Antibody Fv against an enterobacterial GDP/GTP pyrophosphokinase: what each substitution does

The target is GDP/GTP pyrophosphokinase from Enterobacterales, an enzyme family that makes the alarmone (p)ppGpp in the bacterial stringent response; the sequence used here may be only one domain of it.

Target sequence: MADSGEMLDEVRSQVFDDRVYVFTPKGDVVDLPAGSTPLDFAYHIHSDVGHRCIGAKIGGRIVPFTYQLQMGDQIEIITQKQPKP

The site combines a helical stretch, from target Phe41 to Arg52, with neighbouring strands and loops. It is chemically mixed: acidic residues such as Asp18, Asp28 and Asp48 lie among basic ones such as Arg19, Lys26 and Arg52, with histidines and nonpolar side chains between them. The binder is an antibody Fv with a heavy and a light chain, each numbered sequentially from its own first residue.

Starting design: VH: QVHLVQSGSELKKPGASVKVSCKASGYRSTIEGAKWVRQAPGQGLEWMGWIIDYLDELAYAQGFTGRFVFSLDTSVDTAFLEISSLKTEDTGIYYCATEVVRRRRRRRGSDEYSIVWGRGTLVTVSS VL: QSVLTQPPSASGTPGQSVNISCSGSSSNIGRRFVYWYQQLPGTAPKLLIYRNNNRPSGVPDRFSGSKSDTSASLAISGLRSEDEADYYCATSDFYLSVDLFGGGTKLTVL

Predicted complex (target, then binder):
Amino acid sequence: MADSGEMLDEVRSQVFDDRVYVFTPKGDVVDLPAGSTPLDFAYHIHSDVGHRCIGAKIGGRIVPFTYQLQMGDQIEIITQKQPKP
Amino acid sequence: QVHLVQSGSELKKPGASVKVSCKASGYRSTIEGAKWVRQAPGQGLEWMGWIIDYLDELAYAQGFTGRFVFSLDTSVDTAFLEISSLKTEDTGIYYCATEVVRRRRRRRGSDEYSIVWGRGTLVTVSS
Amino acid sequence: QSVLTQPPSASGTPGQSVNISCSGSSSNIGRRFVYWYQQLPGTAPKLLIYRNNNRPSGVPDRFSGSKSDTSASLAISGLRSEDEADYYCATSDFYLSVDLFGGGTKLTVL
Repeated sequence: MADSGEMLDEVRSQVFDDRVYVFTPKGDVVDLPAGSTPLDFAYHIHSDVGHRCIGAKIGGRIVPFTYQLQMGDQIEIITQKQPKP
Repeated sequence: QVHLVQSGSELKKPGASVKVSCKASGYRSTIEGAKWVRQAPGQGLEWMGWIIDYLDELAYAQGFTGRFVFSLDTSVDTAFLEISSLKTEDTGIYYCATEVVRRRRRRRGSDEYSIVWGRGTLVTVSS
Repeated sequence: QSVLTQPPSASGTPGQSVNISCSGSSSNIGRRFVYWYQQLPGTAPKLLIYRNNNRPSGVPDRFSGSKSDTSASLAISGLRSEDEADYYCATSDFYLSVDLFGGGTKLTVL
């Protein structure tokens, strides 16, 4: 076990910088920082998904953008279609 | 580290077709998407569009609809660009790029983001 | 095509600072994240700045990005000869499904 400031930082990181593991609709695992939102998920998937994100479904229900992702959530991003002329 | 290995240079006549491959290597994840960029000789960069595995979405920039087709084969970690009915103005270097997000070990709350680029595939269309 | 406007060239001497501008509109830079790419002679582009002002791992902190209203800027401090390259801004547009590149700026280090 490290006996330096590195060890203390590692312990703090494990306690306060937890990760949340969530799923795409196809079942792929996505690893995000704790406190991540559906918008963070969308940008993690792809910048163009993030740009067009207008909502999210988790467990078939629409959630607000203030929702913090929970371990095991399956997330479907609702994207804006391009505006028609 | 993820590397994108693109297929070799192509010399084609007008009217022919070409299929450029872009294979993810050195990392075990499937290729989850690709962005394609054209650079004509002596010119700047031009986004052609993108394809992603998520919900099987794709988009083409104006000017790249019709003769340009993106595809992904995640079973072999490869993205493809096919150009049909080649024209001399299609001459240029074609790059693929993919977004990569990696967790930083022993760092507070910080993920690494980057975009990995292939080395480019020169397509020359000449009569 | 919507246009992101960059000066075609910029120059500086080693140790100086330079800024490269990127002008757009409310439908692109005004609403969307700006990215910067470096293209060294004869090589593929490399991501330098993402989401307005973030650096990928391995990009020195002498490169910084900023954005205000419909314009963005790449700042390079402590200029080095290896910084001689083409620099492109990029963003997406509200009306387009894909990104746009600026015309590129050739930086010469004298």

All structures and binding effects described here are computed, not measured, so they remain plausible predictions. The starting design has no confidently modelled pose, so its contacts cannot be read. Each candidate below is built on the best design so far.

The first candidate carries one substitution, light Asp99 to Asn, in CDR-L3. What the old residue touches is unknown, for want of a reliable pose. The modelled interface improves, and this becomes the best design so far. Asn99 makes slight contact with target Asp48. Removing a negative charge near an acidic residue probably eases repulsion.

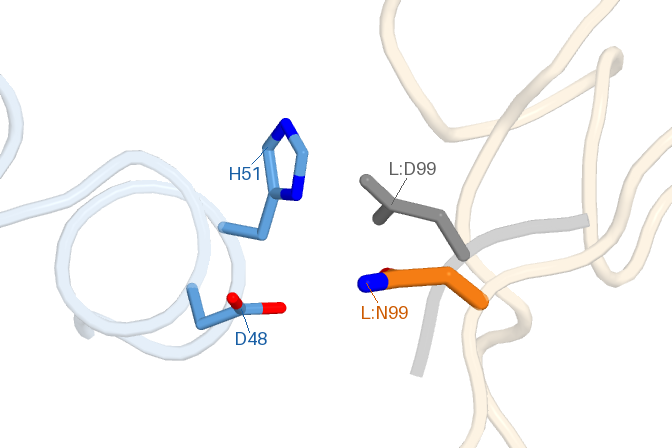
Light Asp99 to Asn in close-up, with the old side chain in gray, the new one in orange, and target Asp48 and His51 in blue. These views use one predicted model apiece and draw its polar contacts as dashes; a bond that most other predictions lack is treated as absent in the text.

The next candidate combines heavy Arg106 to Asp and Arg108 to Pro, both in CDR-H3, with light Arg32 to Ile in CDR-L1 and light Ser97 to Leu in CDR-L3. Arg106 has no steady contact, Arg108 grazes target Ser13 and Asp18, light Arg32 lies against target His51, and light Ser97 bonds through its backbone to target Gln82. The modelled interface improves again, and the four substitutions are carried forward. Pro108 now makes a backbone hydrogen bond to target Arg19, Ile32 keeps the His51 contact, and Leu97 keeps its backbone bond while covering target Gln80, Lys81 and Gln82. Light Asn99 also gains a hydrogen bond to Asp48. Leucine's larger nonpolar surface may help, but the four effects cannot be separated.

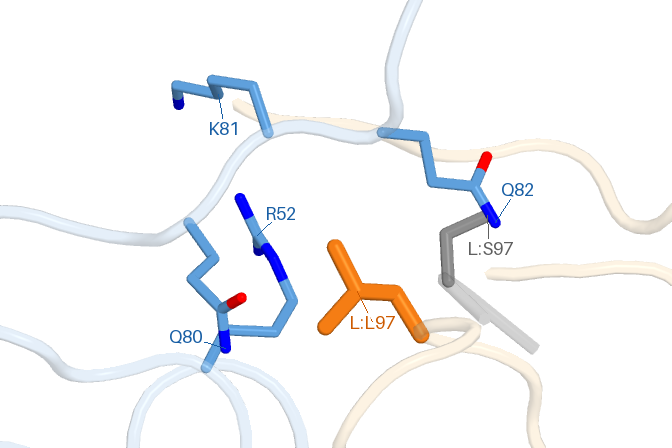
Light Ser97 to Leu, with the old binder laid onto the new pose and target Arg52, Gln80, Lys81 and Gln82 drawn.

Another candidate pairs heavy Ile52 to Leu in CDR-H2 with heavy Glu99 to Thr in CDR-H3. Ile52 packs against target His46; Glu99 does too, and it also contacts and hydrogen-bonds target Ser47, including its backbone. The modelled interface deteriorates sharply, so the best design so far stands. No reliable pose remains from which to read new contacts. The shorter, uncharged threonine may be unable to replace glutamate's bonds, though the leucine could also contribute.

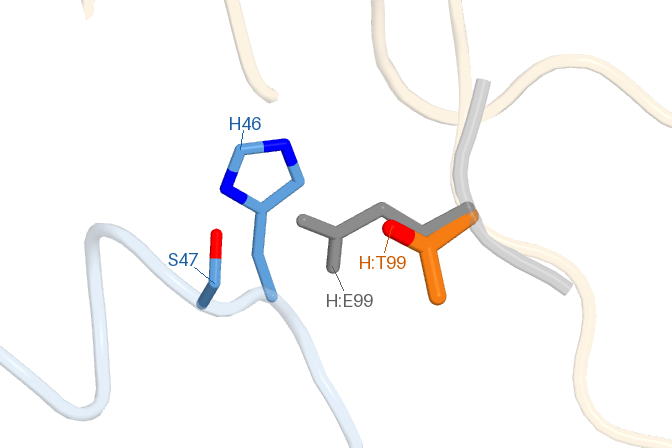
Heavy Glu99 to Thr, with the variant laid onto the earlier design's pose and target His46 and Ser47 drawn.

Heavy Asp53 to His, Val101 to Thr and Pro108 to Arg come together with light Ile32 to Leu. Asp53, in CDR-H2, forms a backbone hydrogen bond and a salt bridge with target Lys26, although its charge also sits near that of target Asp28. Val101 packs on target His44, Pro108 holds Arg19 through its backbone, and light Ile32 rests on His51. With all four changed, the modelled interface deteriorates, and none is kept. His53 retains only the backbone bond, and Arg108 has no steady contact; Thr101 and Leu32 keep their predecessors' packing, while heavy Leu55 gains contact with target Val49. Loss of the charge pairing at Lys26 is one plausible cause, loss of the Arg19 bond another.

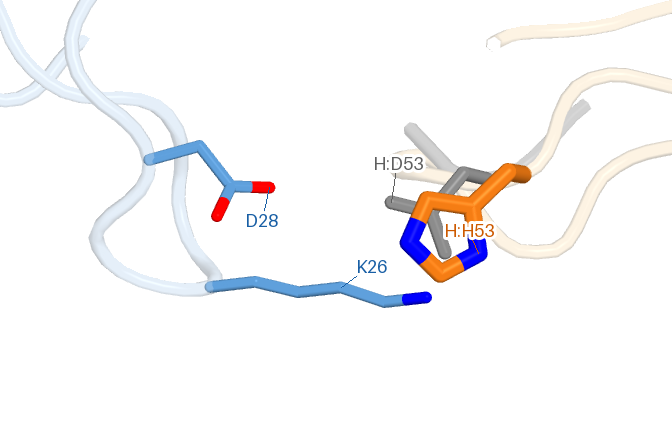
Heavy Asp53 to His in close-up, with target Lys26 and Asp28 drawn.

The following candidate joins heavy Gly109 to Arg in CDR-H3 with light Ser92 to Ala in CDR-L3. Gly109 lightly meets target Asp18, Arg19 and Pro33, while Ser92 packs on His51. The modelled interface improves, and both substitutions stay. Arg109 packs on Asp18 and forms a salt bridge with it; Ala92 touches His51 only lightly, and heavy Glu57 loses a salt bridge with target Arg52. The new pairing of opposite charges probably outweighs these losses, though the pair was not split.

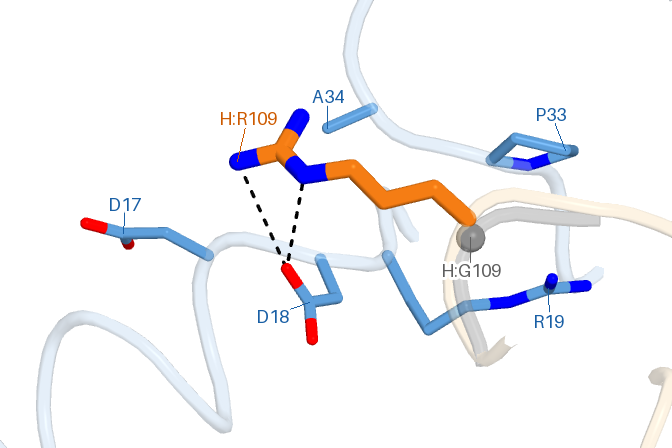
Heavy Gly109 to Arg in close-up, with target Asp17, Asp18, Arg19, Pro33 and Ala34 drawn.

Two CDR-H3 arginines change next: heavy Arg107 to Asn and heavy Arg109 to Ser. Arg107 makes no steady contact; Arg109 has the packing and salt bridge at Asp18. The modelled interface is practically unchanged, and the best design so far keeps its place. Asn107 remains without contact, and Ser109 still packs on Asp18 but without the salt bridge. That charge pair may therefore matter less than it appears, unless the two changes offset each other.

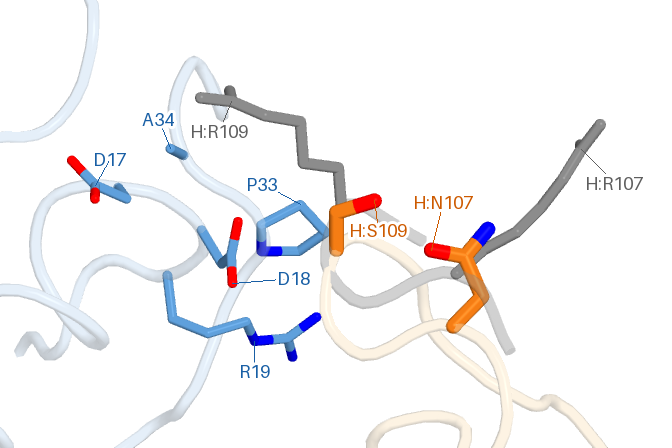
Heavy Arg109 to Ser and heavy Arg107 to Asn in close-up, with target Asp17, Asp18, Arg19, Pro33 and Ala34 drawn.

A broader candidate takes heavy Arg109 to Leu, Ser110 to His and Tyr113 to Ser, plus light Tyr35 to Val. Arg109 pairs with Asp18, Ser110 has a backbone hydrogen bond to Arg19, Tyr113 grazes Ser47, and light Tyr35 both packs on and hydrogen-bonds His51. The modelled interface deteriorates sharply, and the set is dropped. With no reliable pose, the new contacts are unknown. Valine cannot supply a side-chain hydrogen bond like tyrosine's, which may contribute, but the fault cannot be assigned.

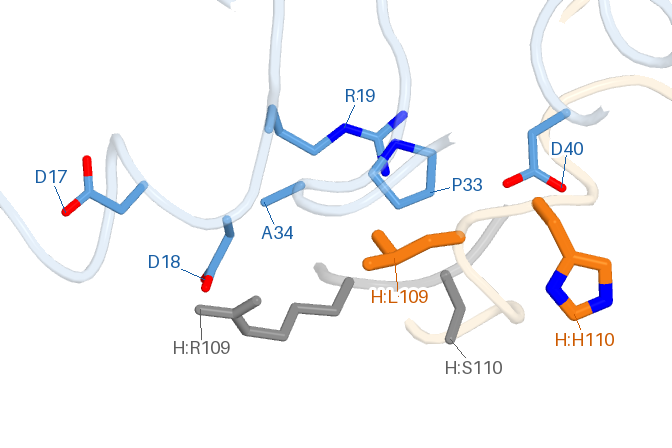
Heavy Arg109 to Leu and heavy Ser110 to His, with the variant laid onto the earlier design's pose and target Asp17, Asp18, Arg19, Pro33, Ala34 and Asp40 drawn.

Four heavy-chain substitutions follow: Trp50 to Lys, Asp53 to Pro, Arg109 to Tyr and Tyr113 to Arg. Trp50, in CDR-H2, packs on target His46, Asp48 and Arg52 and hydrogen-bonds Asp48. Asp53 holds Lys26, Arg109 pairs with Asp18, and Tyr113 barely reaches Ser47. The modelled interface deteriorates sharply, leaving the best design so far in place. Again no dependable pose survives. Replacing a broad aromatic surface at position 50 is a likely contributor, but so is losing the acid at 53.

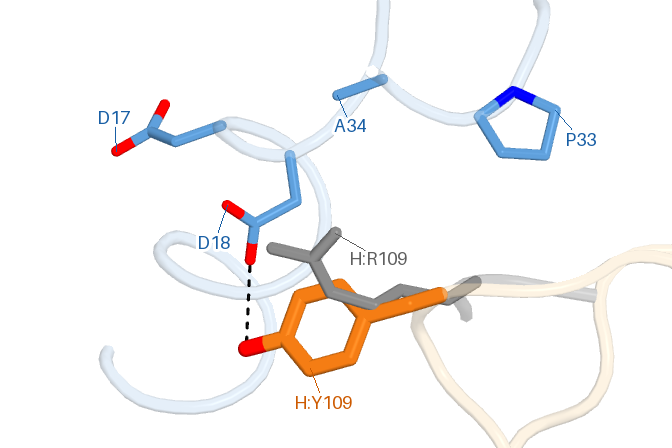
Heavy Arg109 to Tyr in close-up, with target Asp17, Asp18, Pro33 and Ala34 drawn.

Position 50 is tested again, with heavy Trp50 to Leu and Arg109 to Tyr alongside light Phe33 to Leu and Val98 to Ile. Trp50 and Arg109 have the contacts just described; light Phe33 packs on target Tyr43, and light Val98 brushes Gln82. The modelled interface deteriorates sharply, and nothing carries over. The pose shifts: Leu50 reaches only Asp48, Tyr109 moves to Ser13, and the two light-chain replacements keep their contacts. Heavy Lys35 loses its bond to Ser47 and heavy Tyr54 its packing on target Thr24, while heavy Tyr113 and light Tyr35 gain bonds to Ser47. Leucine's smaller surface at position 50 probably costs contact, with Tyr109 a possible accomplice.

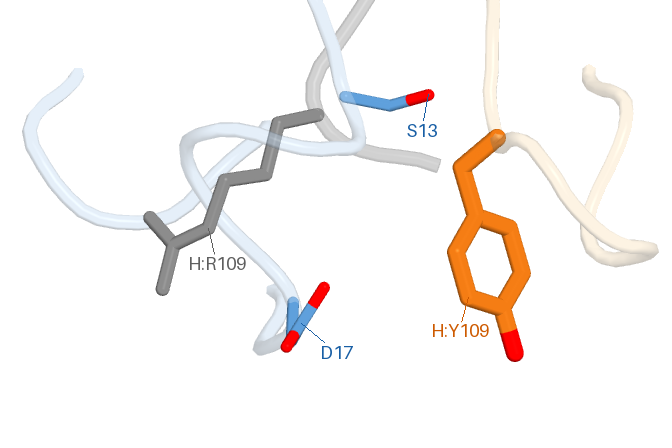
Heavy Arg109 to Tyr, with the old binder laid onto the new pose and target Ser13 and Asp17 drawn.

A single substitution comes next, heavy Glu32 to Lys in CDR-H1, where the glutamate has no steady target contact. The modelled interface holds level, so the candidate is not adopted. Lys32 also makes no contact, although heavy Lys35 loses its salt bridge with Asp48. A position facing no target residue would be expected to have little direct effect.

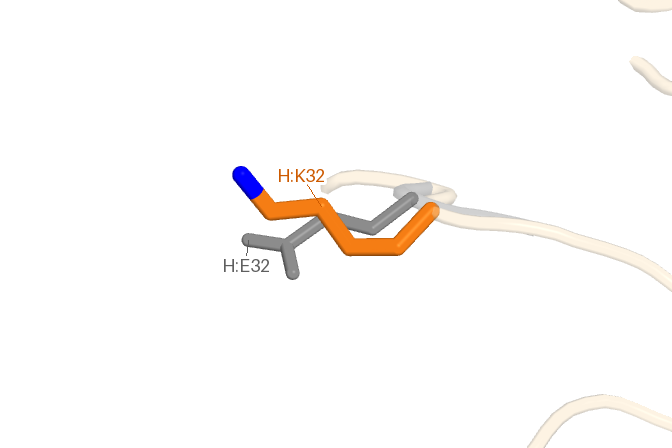
Heavy Glu32 to Lys in close-up, with no target residue close enough to be drawn.

Heavy Glu32 to Lys returns with heavy Arg109 to Ser and heavy Ser114 to Asn. Glu32 and Ser114 touch nothing steadily, while Arg109 has its Asp18 salt bridge. The modelled interface improves, and all three substitutions are carried forward. Ser109 now forms a backbone hydrogen bond to Arg19; Lys32 and Asn114 stay without contact, and light Tyr35 loses its bond to His51. The small serine may let the loop settle closer to Arg19, but the contacts do not show which substitution matters.

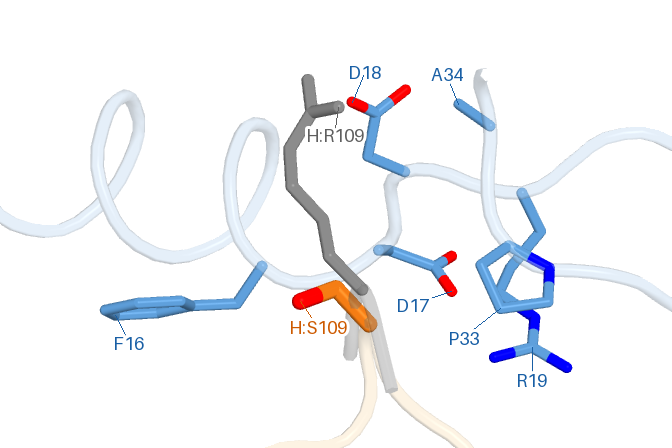
Heavy Arg109 to Ser in close-up, with target Phe16, Asp17, Asp18, Arg19, Pro33 and Ala34 drawn.

On this new background, one candidate combines heavy Ser29 to Ala, Asp53 to Glu and Arg105 to Pro. Only Asp53 has steady contacts, chiefly the backbone bond and salt bridge to Lys26. The modelled interface deteriorates, and the best design so far remains. Glu53 keeps the backbone bond and the nearby like charge of Asp28, but not the salt bridge. Trp50 loses His46, and Leu55 exchanges target Pro25 for Val49. The longer glutamate may fit Lys26 less well, though the other two changes could share the blame.

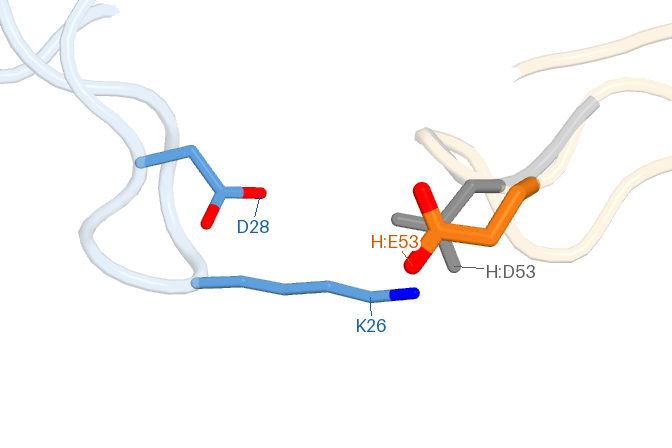
Heavy Asp53 to Glu in close-up, with target Lys26 and Asp28 drawn.

Heavy Asp53 to Glu appears again, now with heavy Val101 to Ile, light Phe94 to Ser and light Tyr95 to Ile. Asp53 holds Lys26 and Val101 packs on His44, while light Phe94 grazes His51 and Gln80 and light Tyr95 grazes target Pro83. This time the modelled interface stays about even, and the set is not adopted. Glu53 again lacks the salt bridge, Ile101 keeps its packing, Ser94 touches only Gln80, and Ile95 loses its contact. Light Leu97 no longer packs on Arg52. The lost salt bridge alone therefore need not be costly, unless another substitution compensates.

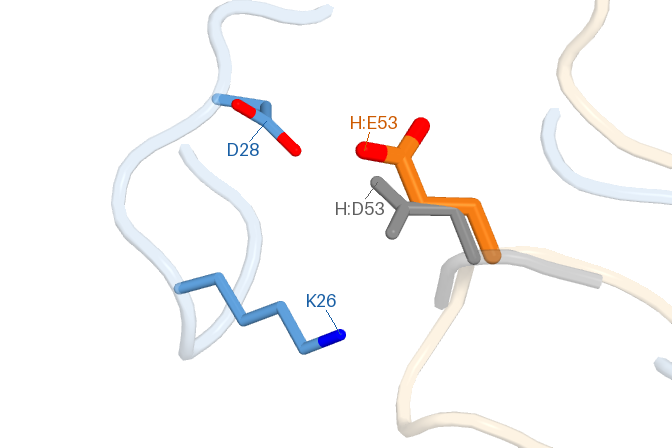
Heavy Asp53 to Glu in close-up, with target Lys26 and Asp28 drawn.

Heavy Arg107 to Asn is then tried alone. The arginine has no steady target contact. The modelled interface deteriorates, and Arg107 stays. Asn107 makes no contact either, so the contacts offer no explanation.

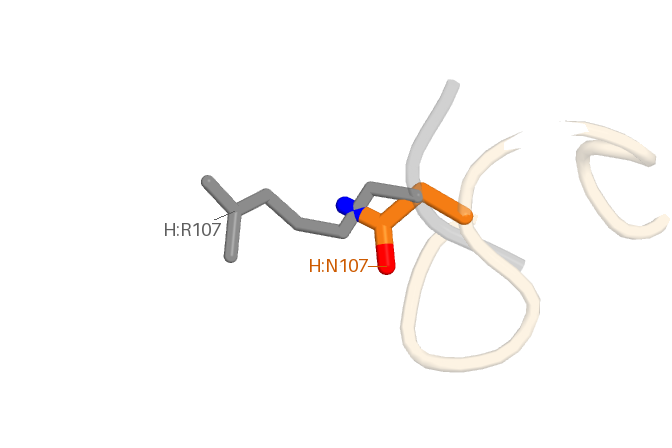
Heavy Arg107 to Asn in close-up, with no target residue close enough to be drawn.

Heavy Pro108 to Arg is also tested alone. Pro108 supplies a backbone hydrogen bond to Arg19. The modelled interface deteriorates sharply, and the proline is retained. Arg108 only grazes Asp18, and the Arg19 bond is gone. Heavy Trp50 loses His46 and heavy Asp111 loses Pro33, despite new contacts from heavy Glu57 to Lys81 and heavy Arg103 to target Asp31. The bulky, charged arginine probably disturbs how the loop sits.

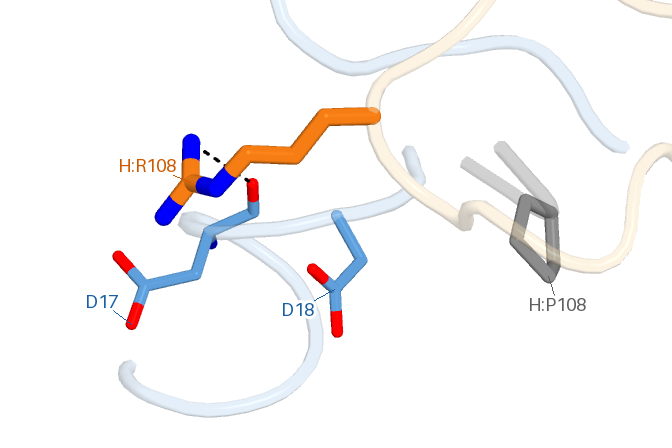
Heavy Pro108 to Arg, with the old binder laid onto the new pose and target Asp17 and Asp18 drawn.

The best design overall is the candidate that brought in heavy Lys32, Ser109 and Asn114. Its modelled interface is far better than the starting design's, with moderate confidence.

Final design: VH: QVHLVQSGSELKKPGASVKVSCKASGYRSTIKGAKWVRQAPGQGLEWMGWIIDYLDELAYAQGFTGRFVFSLDTSVDTAFLEISSLKTEDTGIYYCATEVVRRRRDRPSSDEYNIVWGRGTLVTVSS VL: QSVLTQPPSASGTPGQSVNISCSGSSSNIGRIFVYWYQQLPGTAPKLLIYRNNNRPSGVPDRFSGSKSDTSASLAISGLRSEDEADYYCATADFYLLVNLFGGGTKLTVL

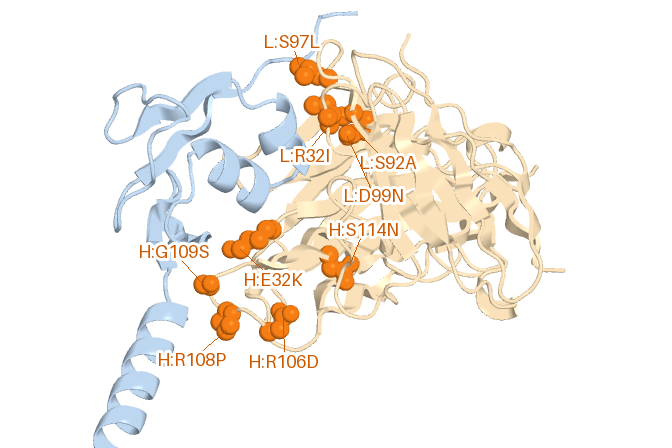
The whole final complex, with the target in pale blue, the binder in pale orange, and side chains that differ from the start as orange spheres.

For this target, the predictions favor a binder that meets the helical stretch with a broad aromatic side chain and well-placed polar groups. Heavy Trp50 covers His46, Asp48 and Arg52; both replacements, lysine and leucine, occur in sharply worse combinations, so keeping tryptophan is prudent but not proven essential. Heavy Lys35 suits acidic Asp48, and heavy Glu99 suits Ser47, though glutamate was replaced only alongside another change. Near Lys26, heavy Asp53 offers a matching negative charge. Glutamate there gives mixed results, while histidine and proline appear only in weaker combinations.

In CDR-H3, Pro108 has the clearest support, since arginine alone is sharply worse. Position 109 accepts arginine or serine, whereas leucine and tyrosine appear only in failing sets. Arg107 is worth keeping on the final background, for reasons the contacts do not reveal. Val101 needs only a modest side chain against His44, and threonine and isoleucine preserve that contact.

On the light chain, nonpolar residues suit positions 32 and 97, against His51 and the Gln80 to Gln82 loop, and an uncharged, polar asparagine suits position 99 beside Asp48. The main things to avoid are a negative charge facing Asp48, arginine at heavy 108, and changing several contact residues at once, which risks losing the predicted pose and hides the cause.